# Designing a nanobody against a bacterial winged helix-turn-helix protein

A surface that mixes oily and polar side chains sets a binder two tasks at once: it must cover the hydrophobic groups, and it must supply partners for any polar groups that it cuts off from water. The site on this bacterial winged helix-turn-helix domain-containing protein posed that problem, with phenylalanine, cysteine and glutamine on its strands and charged residues on the helices and loops nearby. All structures and effects here were computed, not measured, with each effect judged by comparing predicted interfaces.

The target sequence: MITQQIGENAGKIWKVIDENGVMDIPGLTKETNLDEQQILLAIGWLSREGKICHFNIDNNWKVQLIY

The starting nanobody: QVKLQQSGGGLVQPGGSLRLSCAASESLPIRNLMGWYRQAPGNQRELVATIHKNGKAYYADSVKGRFTISRDNAKNTVYLQMNNLEPGDTAVYYCNLIAPRDGGGIENYWGQGTQVTVSS

Predicted starting complex, target first:
Amino acid sequence: MITQQIGENAGKIWKVIDENGVMDIPGLTKETNLDEQQILLAIGWLSREGKICHFNIDNNWKVQLIY
Amino acid sequence: QVKLQQSGGGLVQPGGSLRLSCAASESLPIRNLMGWYRQAPGNQRELVATIHKNGKAYYADSVKGRFTISRDNAKNTVYLQMNNLEPGDTAVYYCNLIAPRDGGGIENYWGQGTQVTVSS
């Protein structure tokens, strides 16, 4: 149940990042209607898969896909 | 392990141009992201630009419109064309490669750094 939902949410945020490019957490929240906890879990999923990288710009956490 | 060898850089006047190059020592993993970072004295290393294999690029706001990132996938080389340089662009520029690890997560590879100095 929760594991399947995390995987589905990972797919959602992947598609949003693919369409929009570099994103931050507030942007992902707005585009997906997921809360921050759901987004962070999905980011962890994508990070384990090696599909996403993280960087910090002016204390803003941003993510970008690795194709 | 992949090694990144940088070239280019130097001293220029404001308004000048420089081109940086960075070549990987061996074939890149299928999934990867190349880019450039910079670090001025007393500051943290900051992202300048990234580029995917398909040519899709991202730029920091501070360089957008002045810098152009490109890559030659056949040569495993990334370039940074820097136009209309300003004193604020003075920094050590680092080439970056990001790729997945076999055991999960990602690895960062860094070039040796190239000094760029813009002085009036």

Numbering runs sequentially along each chain and follows no antibody scheme. At the start, the nanobody's CDR1 loop met the target's C-terminal Ile66 and Tyr67, CDR2 hydrogen-bonded to target Gln64, and CDR3 lay against target Arg48, Gly50 and Cys53. Each variant was made from the working design, the best one up to that point, and compared with it.

1. I98F and G104Q, both in CDR3, were expected to reduce affinity greatly. Binder Ile98 had rested against target Cys53 and Ile66, while Gly104 only grazed target Arg48. The variant could not be placed reliably on the target. Either larger side chain may have crowded the loop, but their effects were not separated.

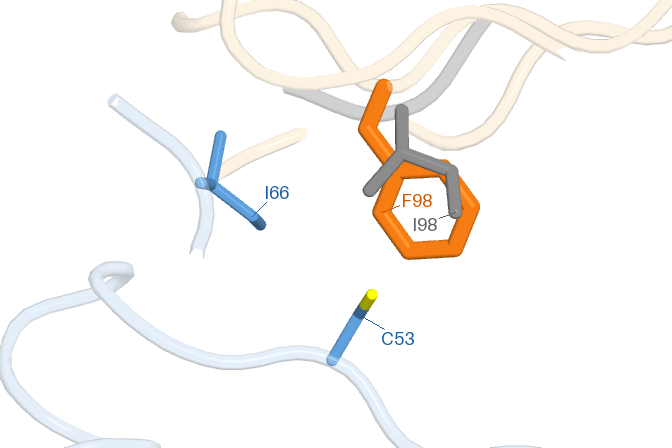
I98F overlaid on the earlier pose near target Cys53 and Ile66, with the old side chain gray, the new one orange and target residues blue. Here and below, any dashes link polar atoms that lie close in one sampled model; the text counts only contacts that most of the models share.

2. P100A and I106L, also in CDR3, were predicted to be neutral and were not kept. Leu106 covered target Gly50, Cys53 and Ile66 as isoleucine had, while Ala100 merely brushed target Gly50, where proline had sat closely. Backbone hydrogen bonds to target Tyr67 and Arg48 disappeared, and the contacts did not explain why this cost so little.

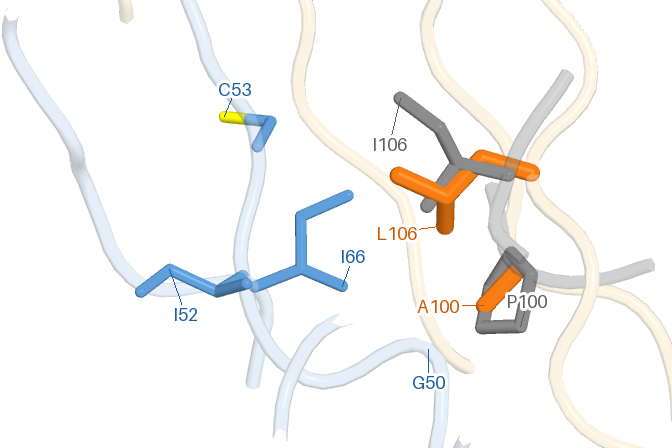
I106L and P100A beside target Gly50, Ile52, Cys53 and Ile66.

3. With N54R and Y58L in CDR2, predicted affinity rose sharply, and both edits entered the working design. Binder Asn54 had lacked a steady partner, whereas the longer, positive Arg54 formed a salt bridge with Asp18 on a target helix and leaned on target Tyr67. Binder Tyr58 had touched target Val22, but Leu58 nestled among target Val22, Phe55, Ile57 and Lys62. Both charge pairing and broader hydrophobic contact plausibly helped.

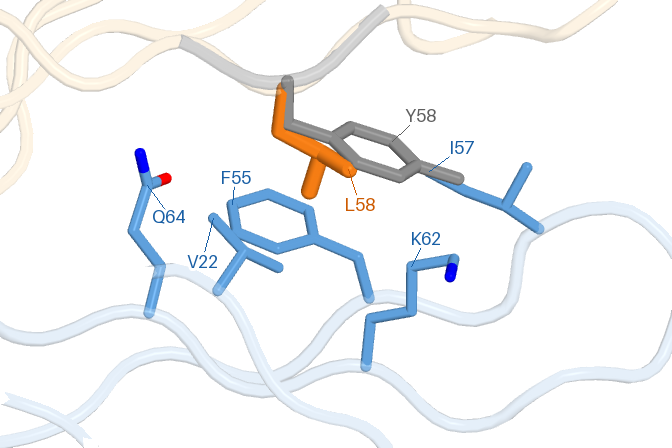
Y58L, with the old binder overlaid on the new pose, among target Val22, Phe55, Ile57, Lys62 and Gln64.

4. L33H in CDR1 and K56Q in CDR2 were predicted to be strongly deleterious. Binder Leu33 had lain across target Cys53, Phe55 and Gln64, and Lys56 had touched target Gly21 while its backbone bonded to target Gln64. No dependable binding mode emerged. A polar ring may suit that largely oily strand surface poorly, although the second edit could have contributed.

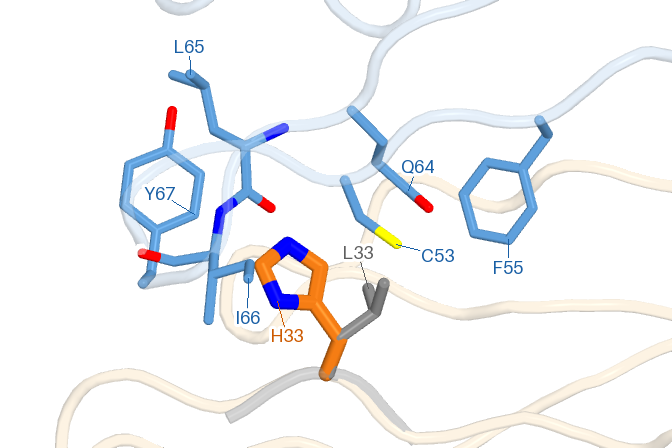
L33H overlaid on the earlier pose, facing target Cys53, Phe55 and Gln64 through Tyr67.

5. After L58Q in CDR2 and G105V in CDR3, predicted affinity fell steeply. The binder's placement became uncertain, so only the old contacts offered clues. Glutamine would have put a polar amide against target Val22, Phe55 and Ile57. Valine, less flexible than glycine, might also have strained the backbone that had hydrogen-bonded to target Arg48.

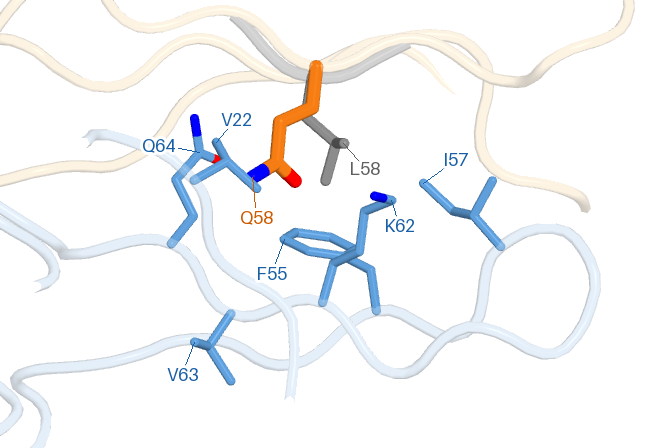
L58Q overlaid on the earlier pose near target Val22, Phe55, Ile57 and Lys62.

6. L33I in CDR1 was expected to enhance affinity, and it was carried forward. The side chain stayed on target Phe55 and Gln64 but traded target Cys53 for Ile66. Binder Ala60 also reached target Ile57 and Pro100 reached target Ile66, although Gly105 lost its backbone bond to target Arg48. Leucine and isoleucine are isomers, so the gain probably came from shape, with the branch moved closer to the backbone.

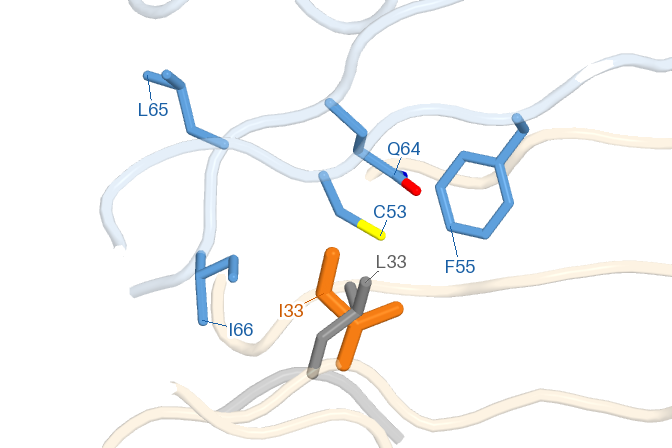
L33I with target Cys53, Phe55, Gln64, Leu65 and Ile66.

7. I98Q in CDR3 left predicted affinity about level, and isoleucine stayed. Gln98 lay against target Cys53 and Phe55 just as Ile98 had, with a few contacts shifting elsewhere. This position apparently tolerated a polar tip, perhaps because glutamine's methylene groups could still supply the packing.

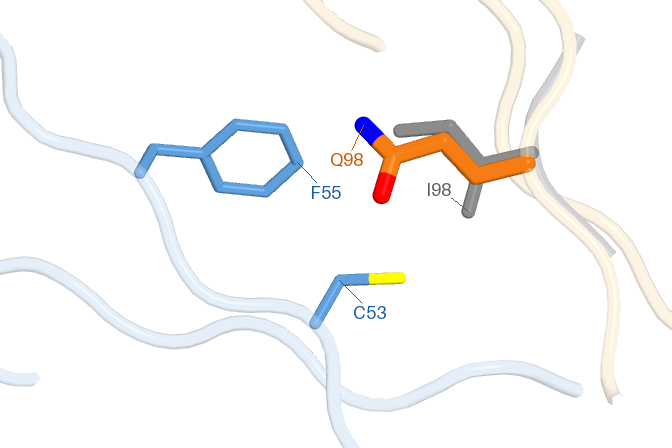
I98Q next to target Cys53 and Phe55.

8. T50I in CDR2 was predicted to be highly deleterious. Binder Thr50 had both touched target Phe55 and hydrogen-bonded to target Gln64. Isoleucine kept the first contact but had no hydroxyl for the second, and the backbone bond from binder Lys56 to the same glutamine vanished too. Depriving a polar group of its partners within an interface is costly, and that likely happened here.

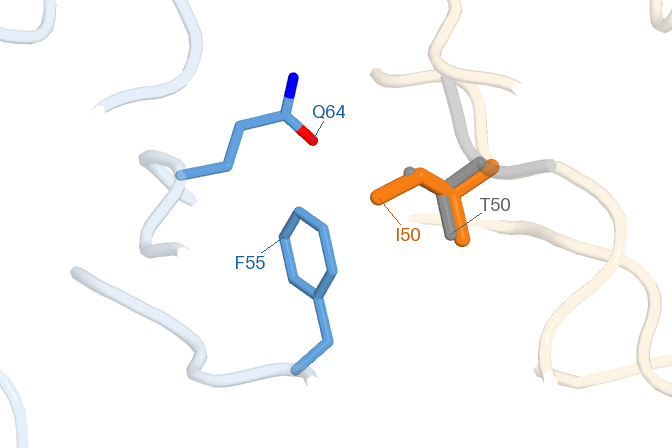
T50I beside target Phe55 and Gln64.

9. N32K in CDR1 and T50L in CDR2 were expected to reduce affinity severely, and the modelled complex was unreliable. Leucine, like isoleucine, could not replace the threonine's hydrogen bond to target Gln64. Binder Asn32 had paired with target Tyr67 backbone to backbone, which lysine could do in principle. Position 50 was therefore the likelier cause, though not a proven one.

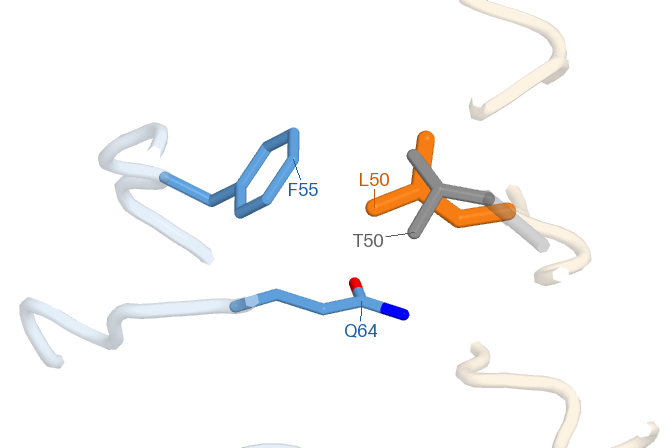
T50L with target Phe55 and Gln64.

10. H52N in CDR2 and P100A in CDR3 were predicted to be neutral together, so the working design stood. Binder His52 had rested on target Gln64 and Tyr67. Asn52 kept the tyrosine contact and exchanged the other for a hydrogen bond to the backbone of target Leu65, possibly an even trade. Ala100 preserved proline's contacts with target Gly50 and Ile66.

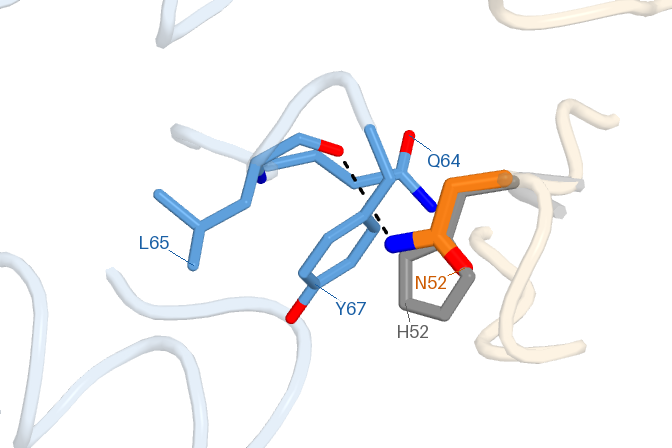
H52N near target Gln64, Leu65 and Tyr67.

11. With R54G in CDR2, predicted affinity fell a long way. Glycine gave up the salt bridge to target Asp18 and retained only a glancing touch on target Tyr67. As a lone edit, it showed that the arginine side chain mattered to the prediction, presumably through both its charge and its reach.

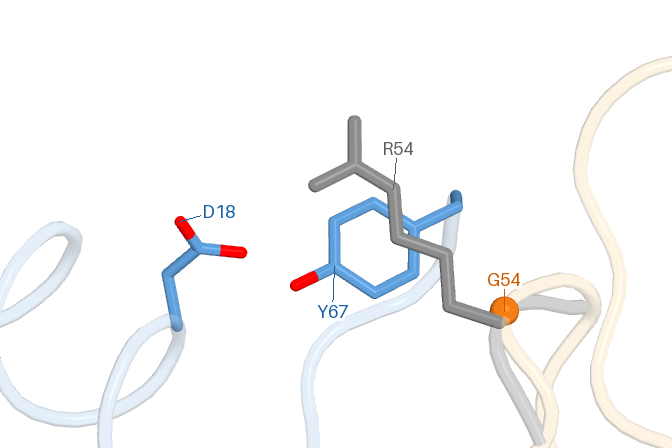
R54G with target Asp18 and Tyr67.

12. H52Y and R54F, both in CDR2, were predicted to be very deleterious, and no trustworthy arrangement of the two proteins was found. Both original residues had touched target Tyr67. Phenylalanine could not pair with the charge of target Asp18, and two bulky rings may have competed for room around the target tyrosine.

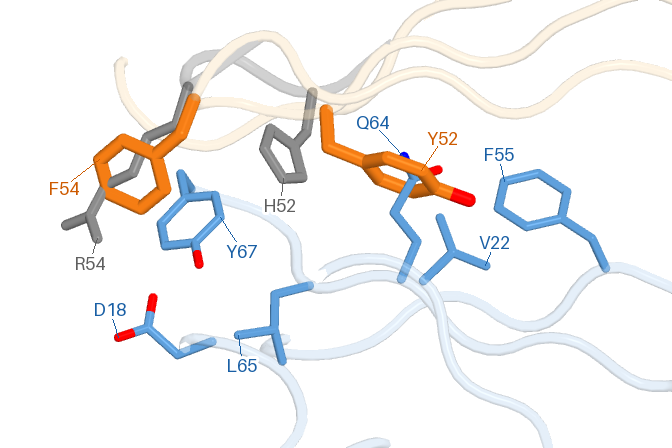
H52Y and R54F overlaid on the earlier pose near target Asp18, Gln64, Leu65 and Tyr67.

13. T50Q in CDR2 and G103L in CDR3 were expected to reduce affinity substantially. Leu103 maintained the backbone bond to target Arg48. Gln50 still hydrogen-bonded to target Gln64, but both it and binder Ile33 lost contact with target Phe55. Although the edits were not isolated, this suggested that position 50 needed threonine's compact fit as well as its polarity.

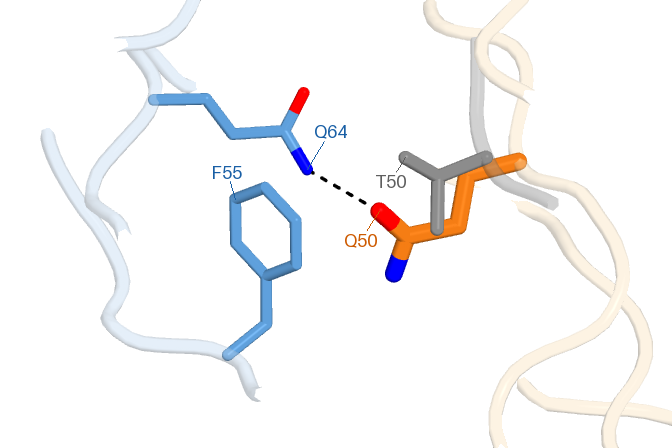
T50Q alongside target Phe55 and Gln64.

14. With L58D in CDR2, predicted affinity fell sharply, and the binder had no well-defined position. Leucine had filled the patch formed by target Val22, Phe55, Ile57 and Lys62. A short, charged aspartate was probably too costly to bury among mostly hydrophobic neighbors, even with a lysine nearby. That agreed with the earlier variant carrying glutamine here.

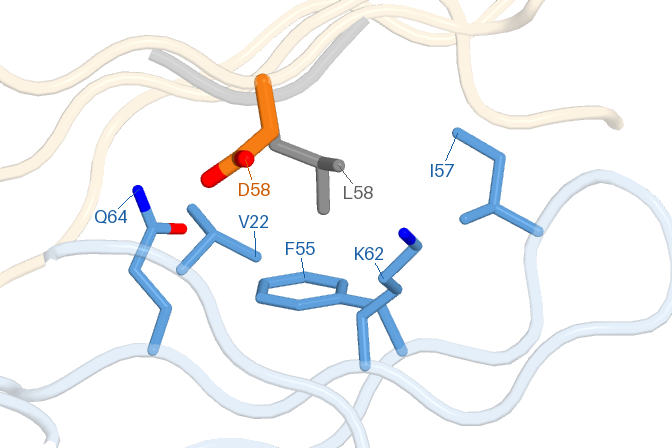
L58D overlaid on the earlier pose among target Val22, Phe55, Ile57, Lys62 and Gln64.

15. I33V in CDR1 and R54F in CDR2 were predicted to be deleterious. The smaller Val33 touched target Cys53 and Ile66 but no longer reached target Phe55 or Gln64. Phe54 lost the salt bridge to target Asp18 yet stayed against target Tyr67, which may explain why the decline was milder than with glycine. Either edit could have driven the loss.

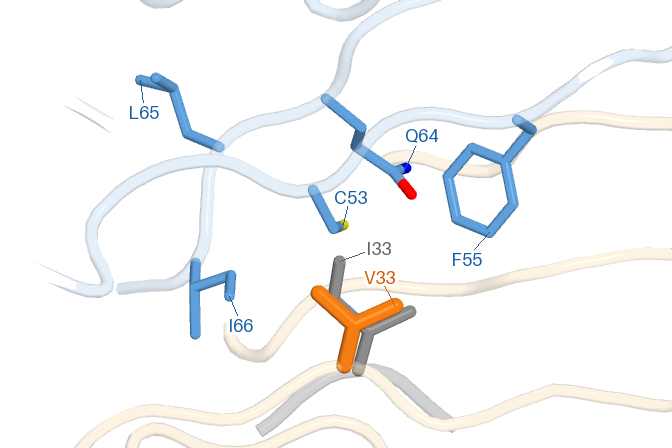
I33V facing target Cys53, Phe55, Gln64, Leu65 and Ile66.

16. H52N and K56G, both in CDR2, were predicted to be beneficial and were adopted. Asn52 again bonded to the backbone of target Leu65 and rested on target Tyr67. Gly56 dropped lysine's contact with target Gly21 but kept the backbone bond to target Gln64. Because H52N had appeared in a neutral pair, glycine's small size or flexibility may have made the difference, but neither edit was tested alone.

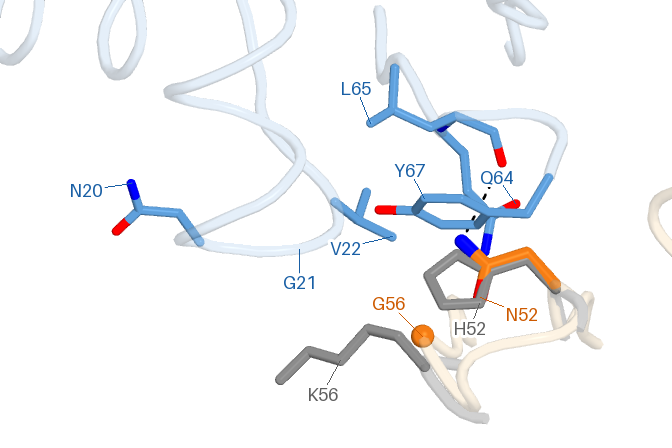
H52N and K56G with target Asn20, Gly21, Val22, Gln64, Leu65 and Tyr67.

That last variant was the best design overall. It carried L33I, H52N, N54R, K56G and Y58L, and its predicted affinity was far above that of the start, with a confidently modelled interface.

The final sequence: QVKLQQSGGGLVQPGGSLRLSCAASESLPIRNIMGWYRQAPGNQRELVATINKRGGALYADSVKGRFTISRDNAKNTVYLQMNNLEPGDTAVYYCNLIAPRDGGGIENYWGQGTQVTVSS

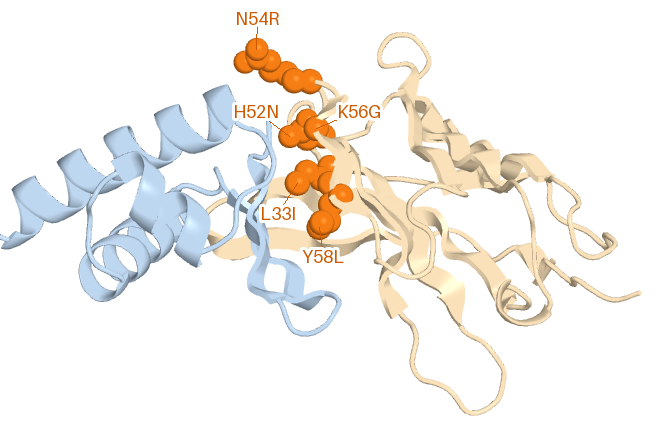
The whole final complex, with the target pale blue, the binder pale orange and side chains that differ from the start as orange spheres.

Against this target, the predictions favored an interface carried largely by CDR2, with help from CDR1. They preferred branched hydrophobic side chains over the target's strands: Leu58 on target Val22, Phe55 and Ile57, and Ile33 on target Phe55 and Ile66. They also favored two well-matched polar residues, a compact Thr50 that touched target Phe55 while bonding to target Gln64, and a long, positive Arg54 that reached target Asp18 and Tyr67. The small pair Asn52 and Gly56 suited the surface beside them, while CDR3 accepted glutamine at 98 and, in paired edits, alanine at 100 and leucine at 106.

The predictions argued against polar or charged residues at binder position 58, larger replacements for Thr50, and removal of the arginine at 54. Less certainly, since these came only in pairs, they also disfavored histidine or valine at 33, tyrosine at 52 and phenylalanine at 98.